Student: The target is Complexin-2 from Oscillospiraceae, possibly just one domain of it: MEQILDVLYNYIQENRIAYYLNGDPEYCLAGRRMDEAEEWLEANLPPEARARLERLAAARAERDFRYERALFRCGLGLGLELAGSGWLPG

The starting design is a 90-residue minibinder: GKTIVLAIYPTEKRAYYVAQLNDNTTVVFKLKKEKGKVKLRIFKFESGGGLDDVKSFEYPEDLSDKVDFFKPEDIKLIRKLILKIIKKLQ

The two are predicted to dock like this:
């Protein structure tokens, strides 16, 4: 069960989510703001601070990954429960 | 067979890819588009490590010199992931 959830998560990440998000102007705008901020910081911080900024961004990506993976599993599980409740009267 | 989860967090100029190699090790791939080229930096996070324990290097440094970073079996997997990431940019 856990392996198939990871396969589904990977499928969504690789094949589905981008088409949804690319049609969201606010998501795209947020991405541009992130790029602008990072470019300014990279140009204006000393090398040691730049290195820590890069590690912070990478750590944030790791934390977001774990949150999103959990969110995906919870959402799928809830959806299956709702569909099953209509099939199994109580 | 363990399934490797690869999460993707793109903007217009940058992307973060996150892969869990095993229960104790997560790798973050940071892509950055500059002057028509793509730069790739690889970060390793281990269970129990702090921010100062995060090590990174810029591809295409010879991965065979990174055996102190990664186990030999992980290096093979990392090479496959890099090729997959680069292919998606084509």
């Amino acid at each position: 069960m856990e392996q198939i959830l990871d396969v589904l998560y990977n499928y969504i990440q690789e094949n589905r989510i981008a088409y949804y998000l690319n049609g969201d102007p606010e998501y795209c705008l947020a991405g541009r703001r992130m790029d602008e901020a990072e470019e300014w910081l990279e140009a204006n911080l000393p090398p040691e601070a730049r290195a820590r900024l890069e590690r912070l961004a990478a750590a944030r990506a790791e934390r977001d990954f774990r949150y999103e993976r959990a969110l995906f599993r919870c959402g799928l599980g809830l959806g299956l429960e709702l569909a099953g409740s209509g099939w199994l009267p109580g | 067979g363990k399934t490797i989860v690869l999460a993707i967090y793109p903007t217009e100029k940058r992307a973060y890819y996150v892969a869990q190699l095993n229960d104790n090790t997560t790798v973050v791939f940071k892509l950055k588009k500059e002057k028509g080229k793509v730069k790739l930096r690889i970060f390793k996070f281990e269970s129990g490590g702090g921010l100062d324990d995060v090590k990174s290097f810029e591809y295409p440094e010879d991965l065979s010199d990174k055996v102190d970073f990664f186990k030999p079996e992980d290096i093979k997997l990392i090479r496959k992931l890099i090729l997959k990431i680069i292919k998606k940019l084509q």

How does it sit?

Tutor: All the structures and outcomes here are computed, and none has been confirmed by measurement. The binder lays its strands and loops against the target's helices. Its backbone at Ile4, Leu6 and Ile8 hydrogen-bonds to target Asn10 and Gln13. Binder Val5, Ala7, Tyr9 and Val18 gather around target Phe65, while binder Arg14, Lys30 and Lys32 pair with an acidic stretch including target Glu38 and Glu42. Each candidate is compared with its parent, the best design so far.

Student: The first changes are Val54→Ile and Phe70→Asn, both in loops. Val54 rests on target Arg55, and Phe70 has no stable partner. What happens?

Tutor: Predicted affinity is higher, and this becomes the parent. Ile54 only grazes Arg55, but Asn70 gains a backbone hydrogen bond with target Asn22, and binder Pro72 and Lys76 reach target Tyr19 and Glu14. That added patch may explain the gain, though this candidate cannot separate the changes.

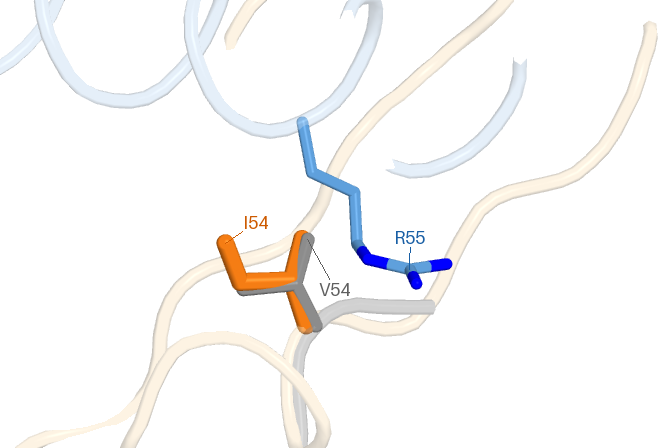
Val54→Ile beside target Arg55, with the old side chain gray, the new one orange and the target's residues blue. Here and below, any dashes link polar atoms that lie close in one sampled model; the text goes by what most predictions agree on, which may be fewer bonds.

Student: What about Tyr9→Arg, in the first strand? The tyrosine lies against target Asp64, Phe65 and Glu68, hydrogen-bonding to Glu68 and the Phe65 backbone.

Tutor: Predicted binding is about the same, so the parent stays. Arg9 leaves Phe65 but forms salt bridges with Asp64 and Glu68, which plausibly offset the lost ring packing.

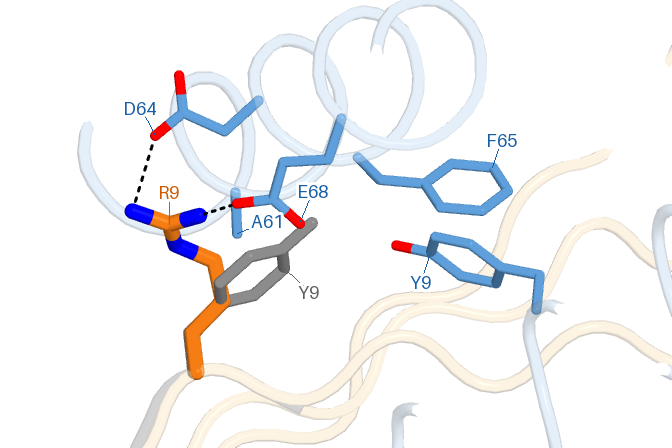
Tyr9→Arg with target Asp64, Phe65 and Glu68.

Student: And Val5→Thr? This loop valine touches target Asp6, Tyr9, Phe65 and Arg69.

Tutor: Predicted affinity holds level, and the change is not kept. Thr5 retains target Asp6 and Tyr9 and trades the others for Asn10. This partly polar spot seems to accept either small, branched side chain.

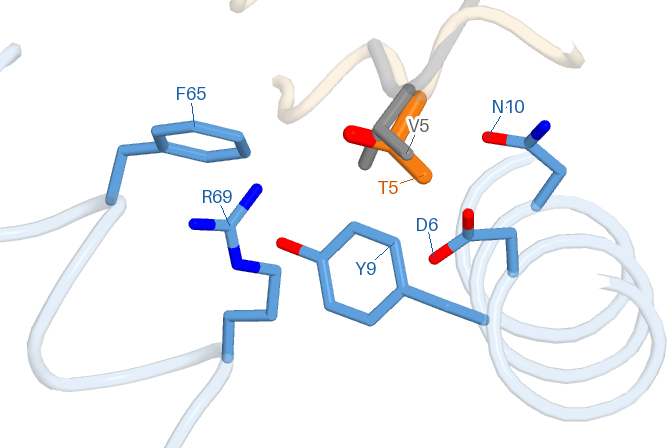
Val5→Thr with target Asp6, Tyr9, Asn10, Phe65 and Arg69.

Student: Next come Glu12→Gly and Asn70→Phe. These loop residues make backbone hydrogen bonds with target Asp35 and Asn22, respectively.

Tutor: That is a poorer predicted binder. Gly12 hardly reaches Asp35, and Phe70 loses the Asn22 bond. Either loss could be responsible.

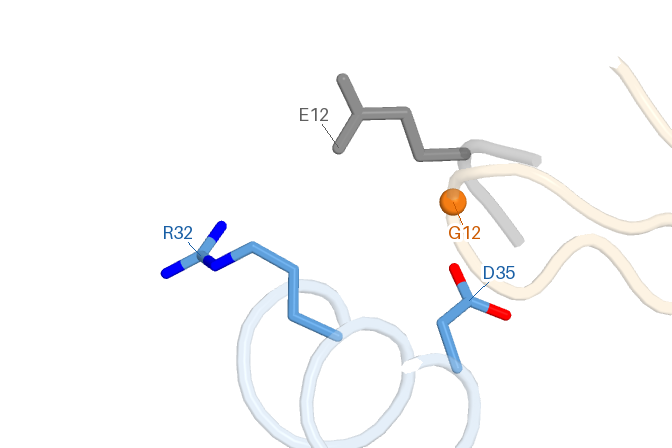
Glu12→Gly with target Arg32 and Asp35.

Student: Then Glu12→Gly alone, at that same Asp35 contact?

Tutor: Predicted affinity is essentially unchanged, and the parent stays. The Asp35 bond goes again, so it appears dispensable. That points to Asn70→Phe as the likely cause of the previous drop.

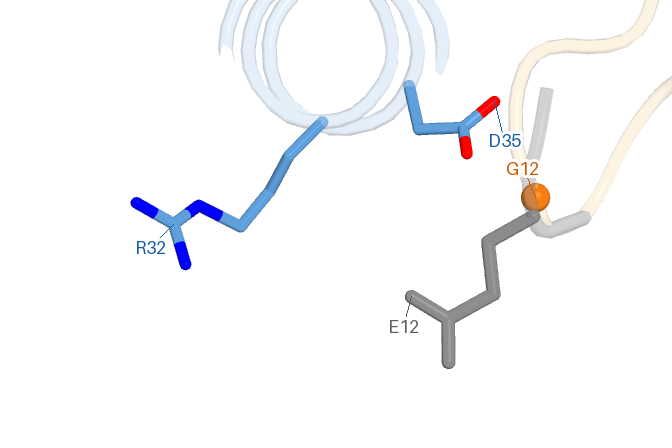
Glu12→Gly near target Arg32 and Asp35.

Student: How about Thr26→Lys, Leu51→Arg and Arg79→His? Thr26, in the third strand, touches target Glu62 and hydrogen-bonds to Arg66. Loop residue Leu51 leans on target Arg55. Arg79, in the helix, bonds to target Asn10 and touches Glu14.

Tutor: Predicted affinity is far lower. Lys26 gains a salt bridge with Glu62 and His79 a hydrogen bond with Glu14, but their bonds to Arg66 and Asn10 vanish. Arg51 disengages, perhaps repelled by target Arg55. No single change can take the blame.

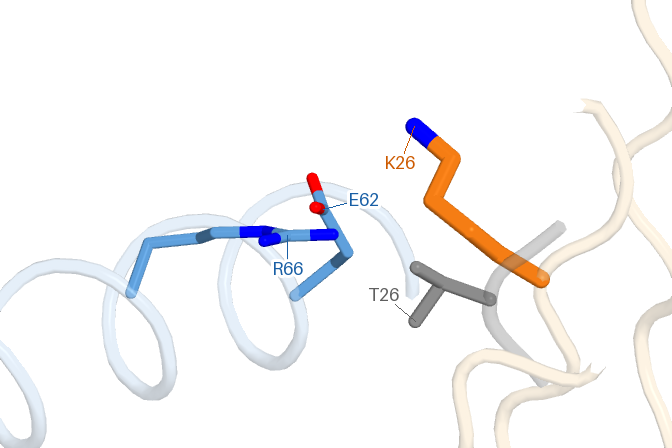
Thr26→Lys with target Glu62 and Arg66.

Student: What of Val28→Phe and Leu51→Phe? Val28, in the third strand, covers target Ala58, and Leu51 meets target Arg55.

Tutor: Together they diminish predicted binding. Phe28 extends to target Ala61 and Phe51 to target Arg52 and Leu56, yet binder Tyr9 loses target Asp64 and Phe65. The extra bulk may lift the sheet away from the helix.

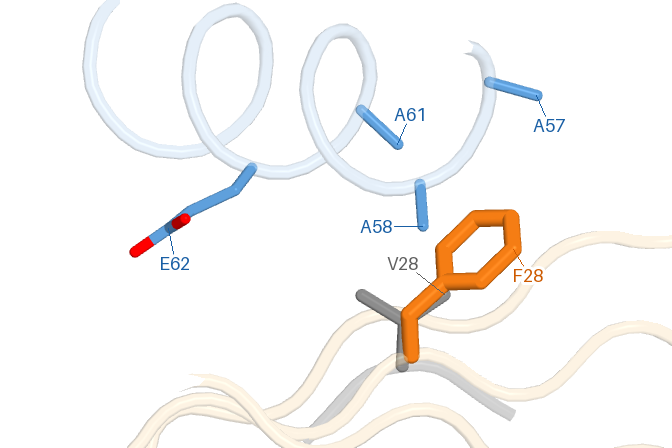
Val28→Phe with target Ala57, Ala58, Ala61 and Glu62.

Student: And Glu12→Ile with Tyr16→Asn? Glu12 has its backbone bond to target Asp35. Tyr16, in the second strand, covers target Ala57 and Ala61 and hydrogen-bonds to Glu38.

Tutor: Predicted affinity is lower. Ile12 keeps the backbone bond, whereas Asn16 merely brushes Ala61. Since position 12 tolerates glycine, the missing tyrosine is the likelier cause: asparagine is probably too short to span that surface.

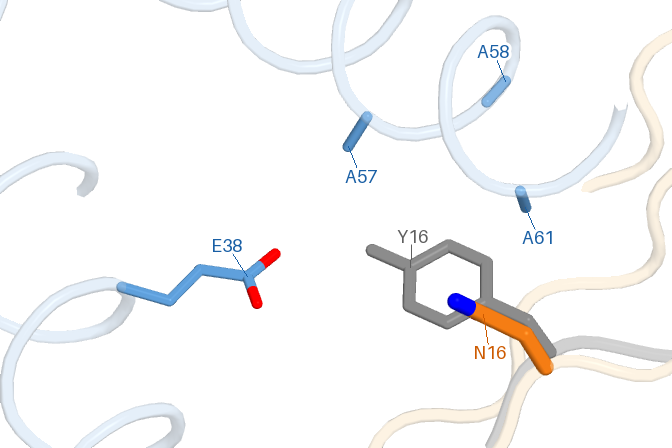
Tyr16→Asn with target Glu38, Ala57 and Ala61.

Student: Now Pro10→Asp, Thr26→Val and Lys76→Leu. Pro10 skims target Tyr27, Thr26 meets target Glu62 and Arg66, and helical Lys76 touches target Glu14 and bonds to Asn15.

Tutor: This is a much poorer predicted binder. Valine and leucine side chains cannot hydrogen-bond, and the Arg66 and Asn15 links disappear. The binder also shifts, losing its Ile4 bond to target Asn10. Those polar links may help position it, though replacing the rigid proline could matter too.

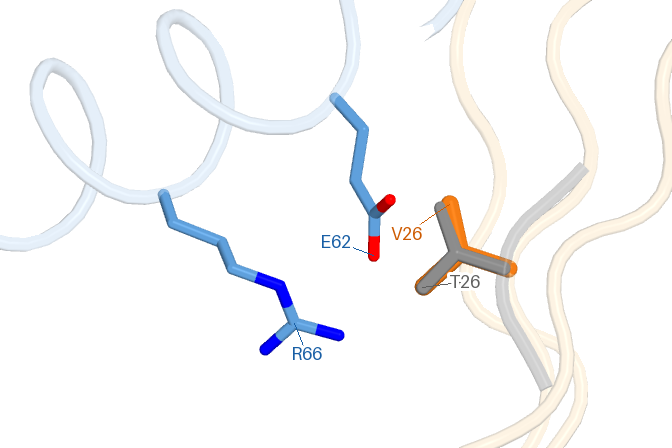
Thr26→Val with target Glu62 and Arg66.

Student: What do Ala7→Met and Lys32→Pro do? Both are in strands, Ala7 against target Tyr9 and Phe65, and Lys32 paired with target Glu42.

Tutor: They lower predicted affinity. Met7 leaves the aromatic rings and only grazes target Gln13, while Pro32 loses the salt bridge. Methionine may be too large here, and proline, lacking a backbone NH, may disturb the strand.

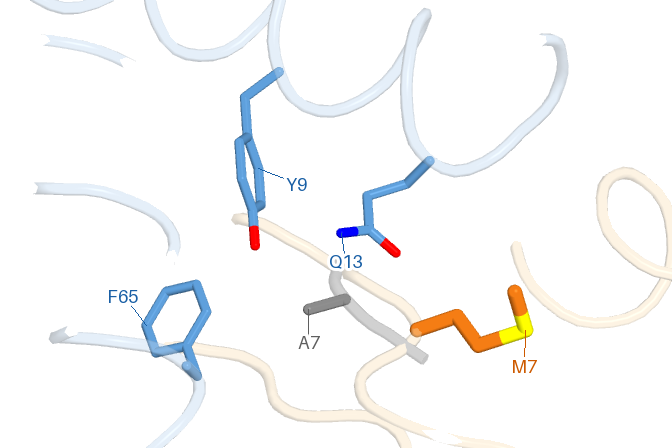
Ala7→Met with target Tyr9, Gln13 and Phe65.

Student: Consider Gly1→Ala, Tyr9→Val and Lys32→Arg. Gly1 has a backbone bond with target Gln3, Tyr9 spans target Asp64, Phe65 and Glu68, and Lys32 pairs with target Glu42.

Tutor: The result is a poorer predicted binder. Arg32 preserves the salt bridge, but Ala1 scarcely meets Gln3, and Val9 keeps only a faint contact with Glu68. Given that arginine is tolerated at binder position 9, valine's short reach is a reasonable suspect.

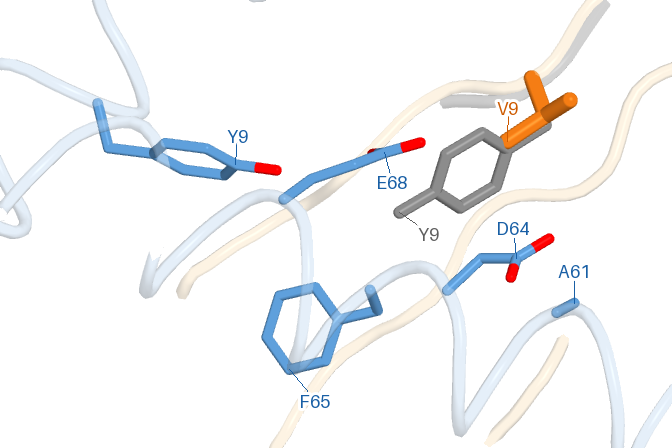
Tyr9→Val with target Asp64, Phe65 and Glu68.

Student: And Ala7→Glu, Arg14→Ser and Lys30→Trp? Ala7 sits on target Tyr9 and Phe65. Strand residues Arg14 and Lys30 share target Glu38 and Glu42, and also pair with Asp35 and Glu54, respectively.

Tutor: Predicted affinity is far lower. The binder has no reliable placement, so new contacts cannot be read. Removing positive charges opposite an acidic surface, while putting a carboxylate against aromatic rings, is a plausible explanation.

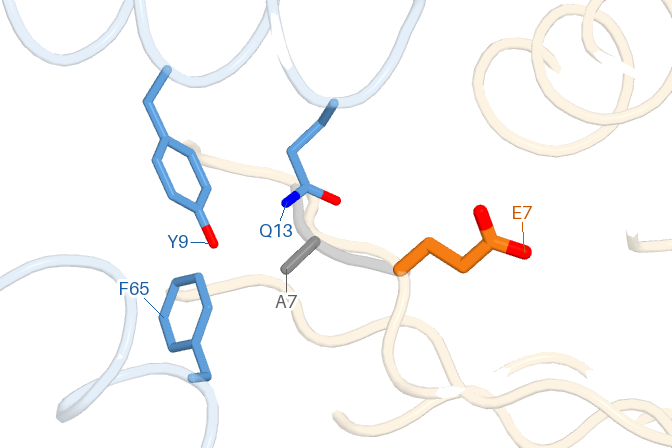
Ala7→Glu, laid onto the parent's pose, with target Tyr9, Gln13 and Phe65.

Student: What about Arg14→Leu, Phe43→Tyr and Asp52→Asn? Arg14 has those salt bridges, Phe43 in the fourth strand covers target Glu54, Arg55 and Ala58, and loop residue Asp52 pairs with target Arg52 and Arg55.

Tutor: These diminish predicted binding. Tyr43 adds a hydrogen bond to Glu54, but Leu14 only rests against target Glu38, and Asn52 keeps just a hydrogen bond to target Arg52. The lost charge pairing probably outweighs the addition.

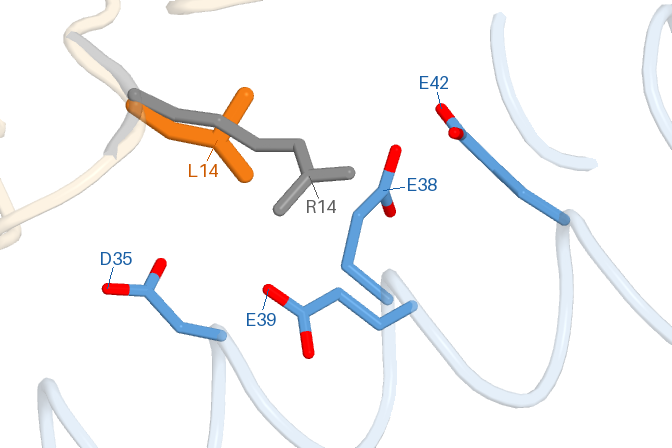
Arg14→Leu with target Asp35, Glu38, Glu39 and Glu42.

Student: How does Thr3→Tyr fare? This loop threonine touches target Asp6.

Tutor: It is a comparable predicted binder and is not kept. Tyr3 also reaches target Val7 and hydrogen-bonds to Asn10, but binder Val5 and Gln20 lose target Arg69 and Phe65, respectively. Gains and losses may cancel.

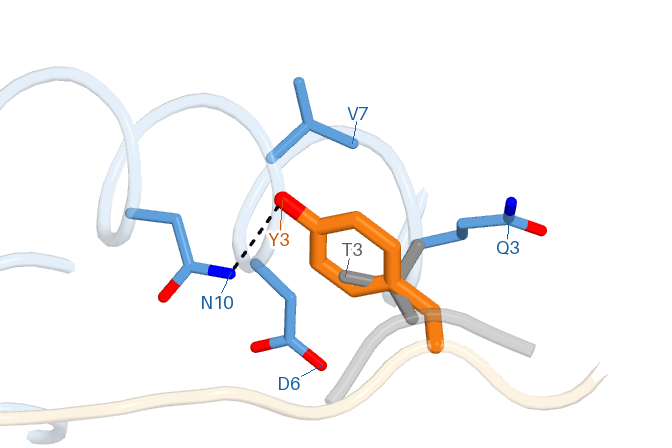
Thr3→Tyr with target Asp6, Val7 and Asn10.

Student: And Ile8→Gln, in the first strand? Ile8 has a backbone hydrogen bond with target Gln13.

Tutor: It boosts predicted binding and becomes the parent. Gln8 lies against Gln13 and hydrogen-bonds to both its backbone and its side chain. An amide can donate and accept hydrogen bonds, which likely suits this polar neighbor better than a hydrocarbon does.

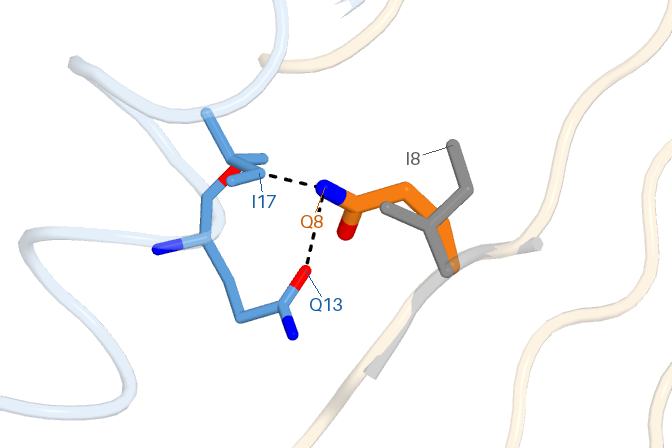
Ile8→Gln with target Gln13 and Ile17.

Student: Next are Leu51→Gln and Arg79→Lys. In this parent, Leu51 has both packing and a backbone bond with target Arg55, and Arg79 rests on target Glu14.

Tutor: Predicted affinity is much lower, even though Lys79 gains a salt bridge with Glu14. Gln51 keeps only the backbone bond, and binder Thr3, Val5 and Gln8 each lose some packing. Leucine's nonpolar contact may matter, but the contacts do not fully explain so large a drop.

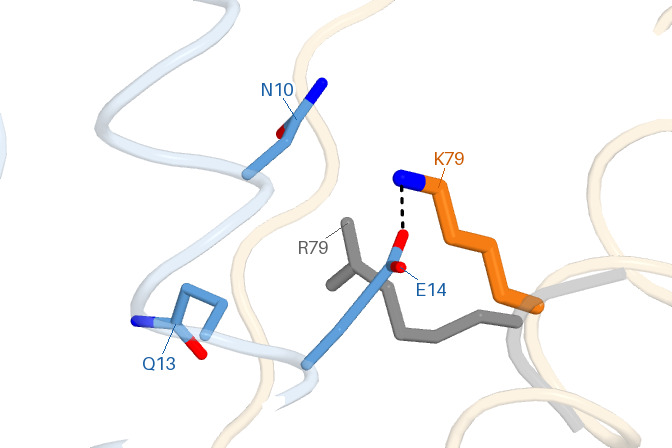
Arg79→Lys with target Asn10, Gln13 and Glu14.

Student: What of Tyr9→Phe, Lys13→Met and Phe45→Ala? Tyr9 packs and hydrogen-bonds with target Phe65 and Glu68. Loop residue Lys13 holds target Asp35 and pairs with Glu39. Phe45, in the fourth strand, covers target Ala58, Ala59 and Glu62.

Tutor: This is a better predicted binder, and all three changes carry forward. Phe9 lies against target Asp64, Phe65 and Glu68 without hydrogen bonds. Met13 keeps Asp35, binder Arg14 takes over Glu39, and Ala45 only skims Glu62. Binder Gln20 gains a bond to target Arg66. The sheet may settle more comfortably, but no change is isolated.

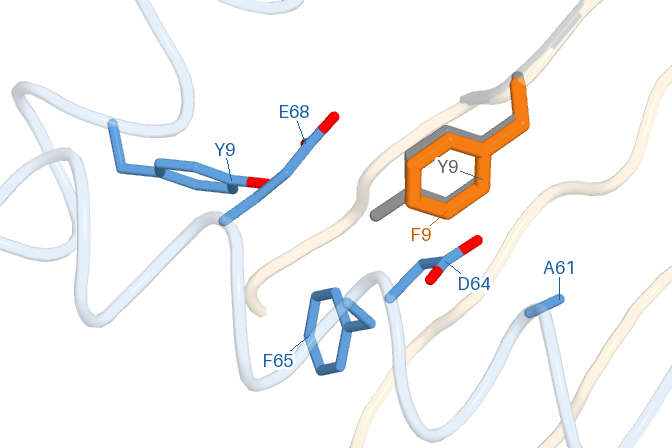
Tyr9→Phe with target Asp64, Phe65 and Glu68.

Student: And Ile4→Tyr with Arg79→Ile? Loop residue Ile4 has a backbone bond with target Asn10. Arg79 now bonds to Asn10 too, and touches target Glu14.

Tutor: Predicted affinity is lower, so the parent stays. Tyr4 preserves the backbone bond, while Ile79 touches Glu14 but loses Asn10. That loss may contribute, as may the broken bond between binder Thr3 and target Gln3.

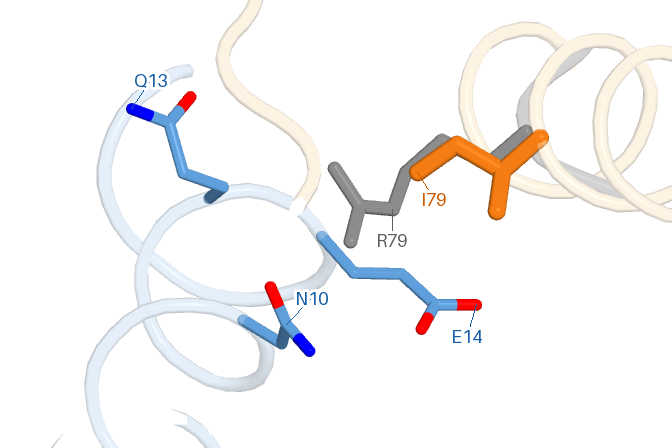
Arg79→Ile with target Asn10, Gln13 and Glu14.

Student: Which design is best overall?

Tutor: The one carrying Ile8→Gln, Tyr9→Phe, Lys13→Met, Phe45→Ala, Val54→Ile and Phe70→Asn. It is a far better predicted binder than the start, with a confidently modelled interface.

Its sequence is: GKTIVLAQFPTEMRAYYVAQLNDNTTVVFKLKKEKGKVKLRIFKAESGGGLDDIKSFEYPEDLSDKVDFNKPEDIKLIRKLILKIIKKLQ

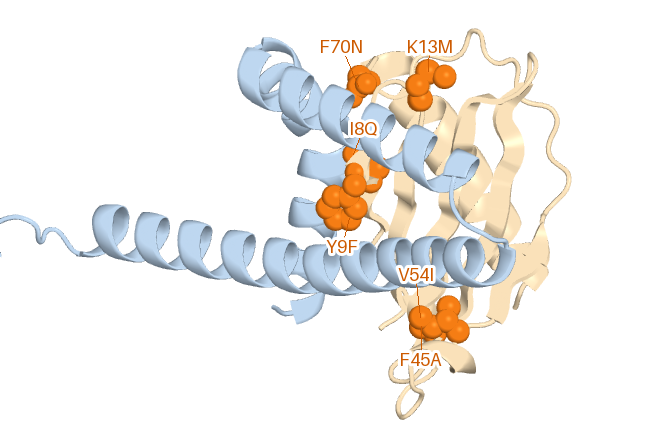
The whole final complex, with the target pale blue, the binder pale orange and side chains that differ from the start as orange spheres.

Student: So what does this target want from a binder?

Tutor: The predictions favor a close-fitting nonpolar center. Around target Phe65, that means a small residue at binder position 7 and a ring or long side chain at 9. Over target Ala57, Ala58 and Ala61, it means binder Tyr16 and a compact Val28.

Around this center they favor complementary charges, with binder Arg14, Lys30 and Lys32 facing the target's acids and binder Asp52 facing its arginines. They also favor amides: binder Gln8 against target Gln13, the most cleanly isolated gain, and binder Asn70 near target Asn22.

Binder Thr26, Leu51 and Arg79 look worth keeping, since every candidate replacing them has lower predicted affinity. The predictions discourage extra bulk at 7 and 28, short side chains at 9 and 16, and removing the charges at 14 and 30. These cautions rest on combined changes, so each position's share remains an inference.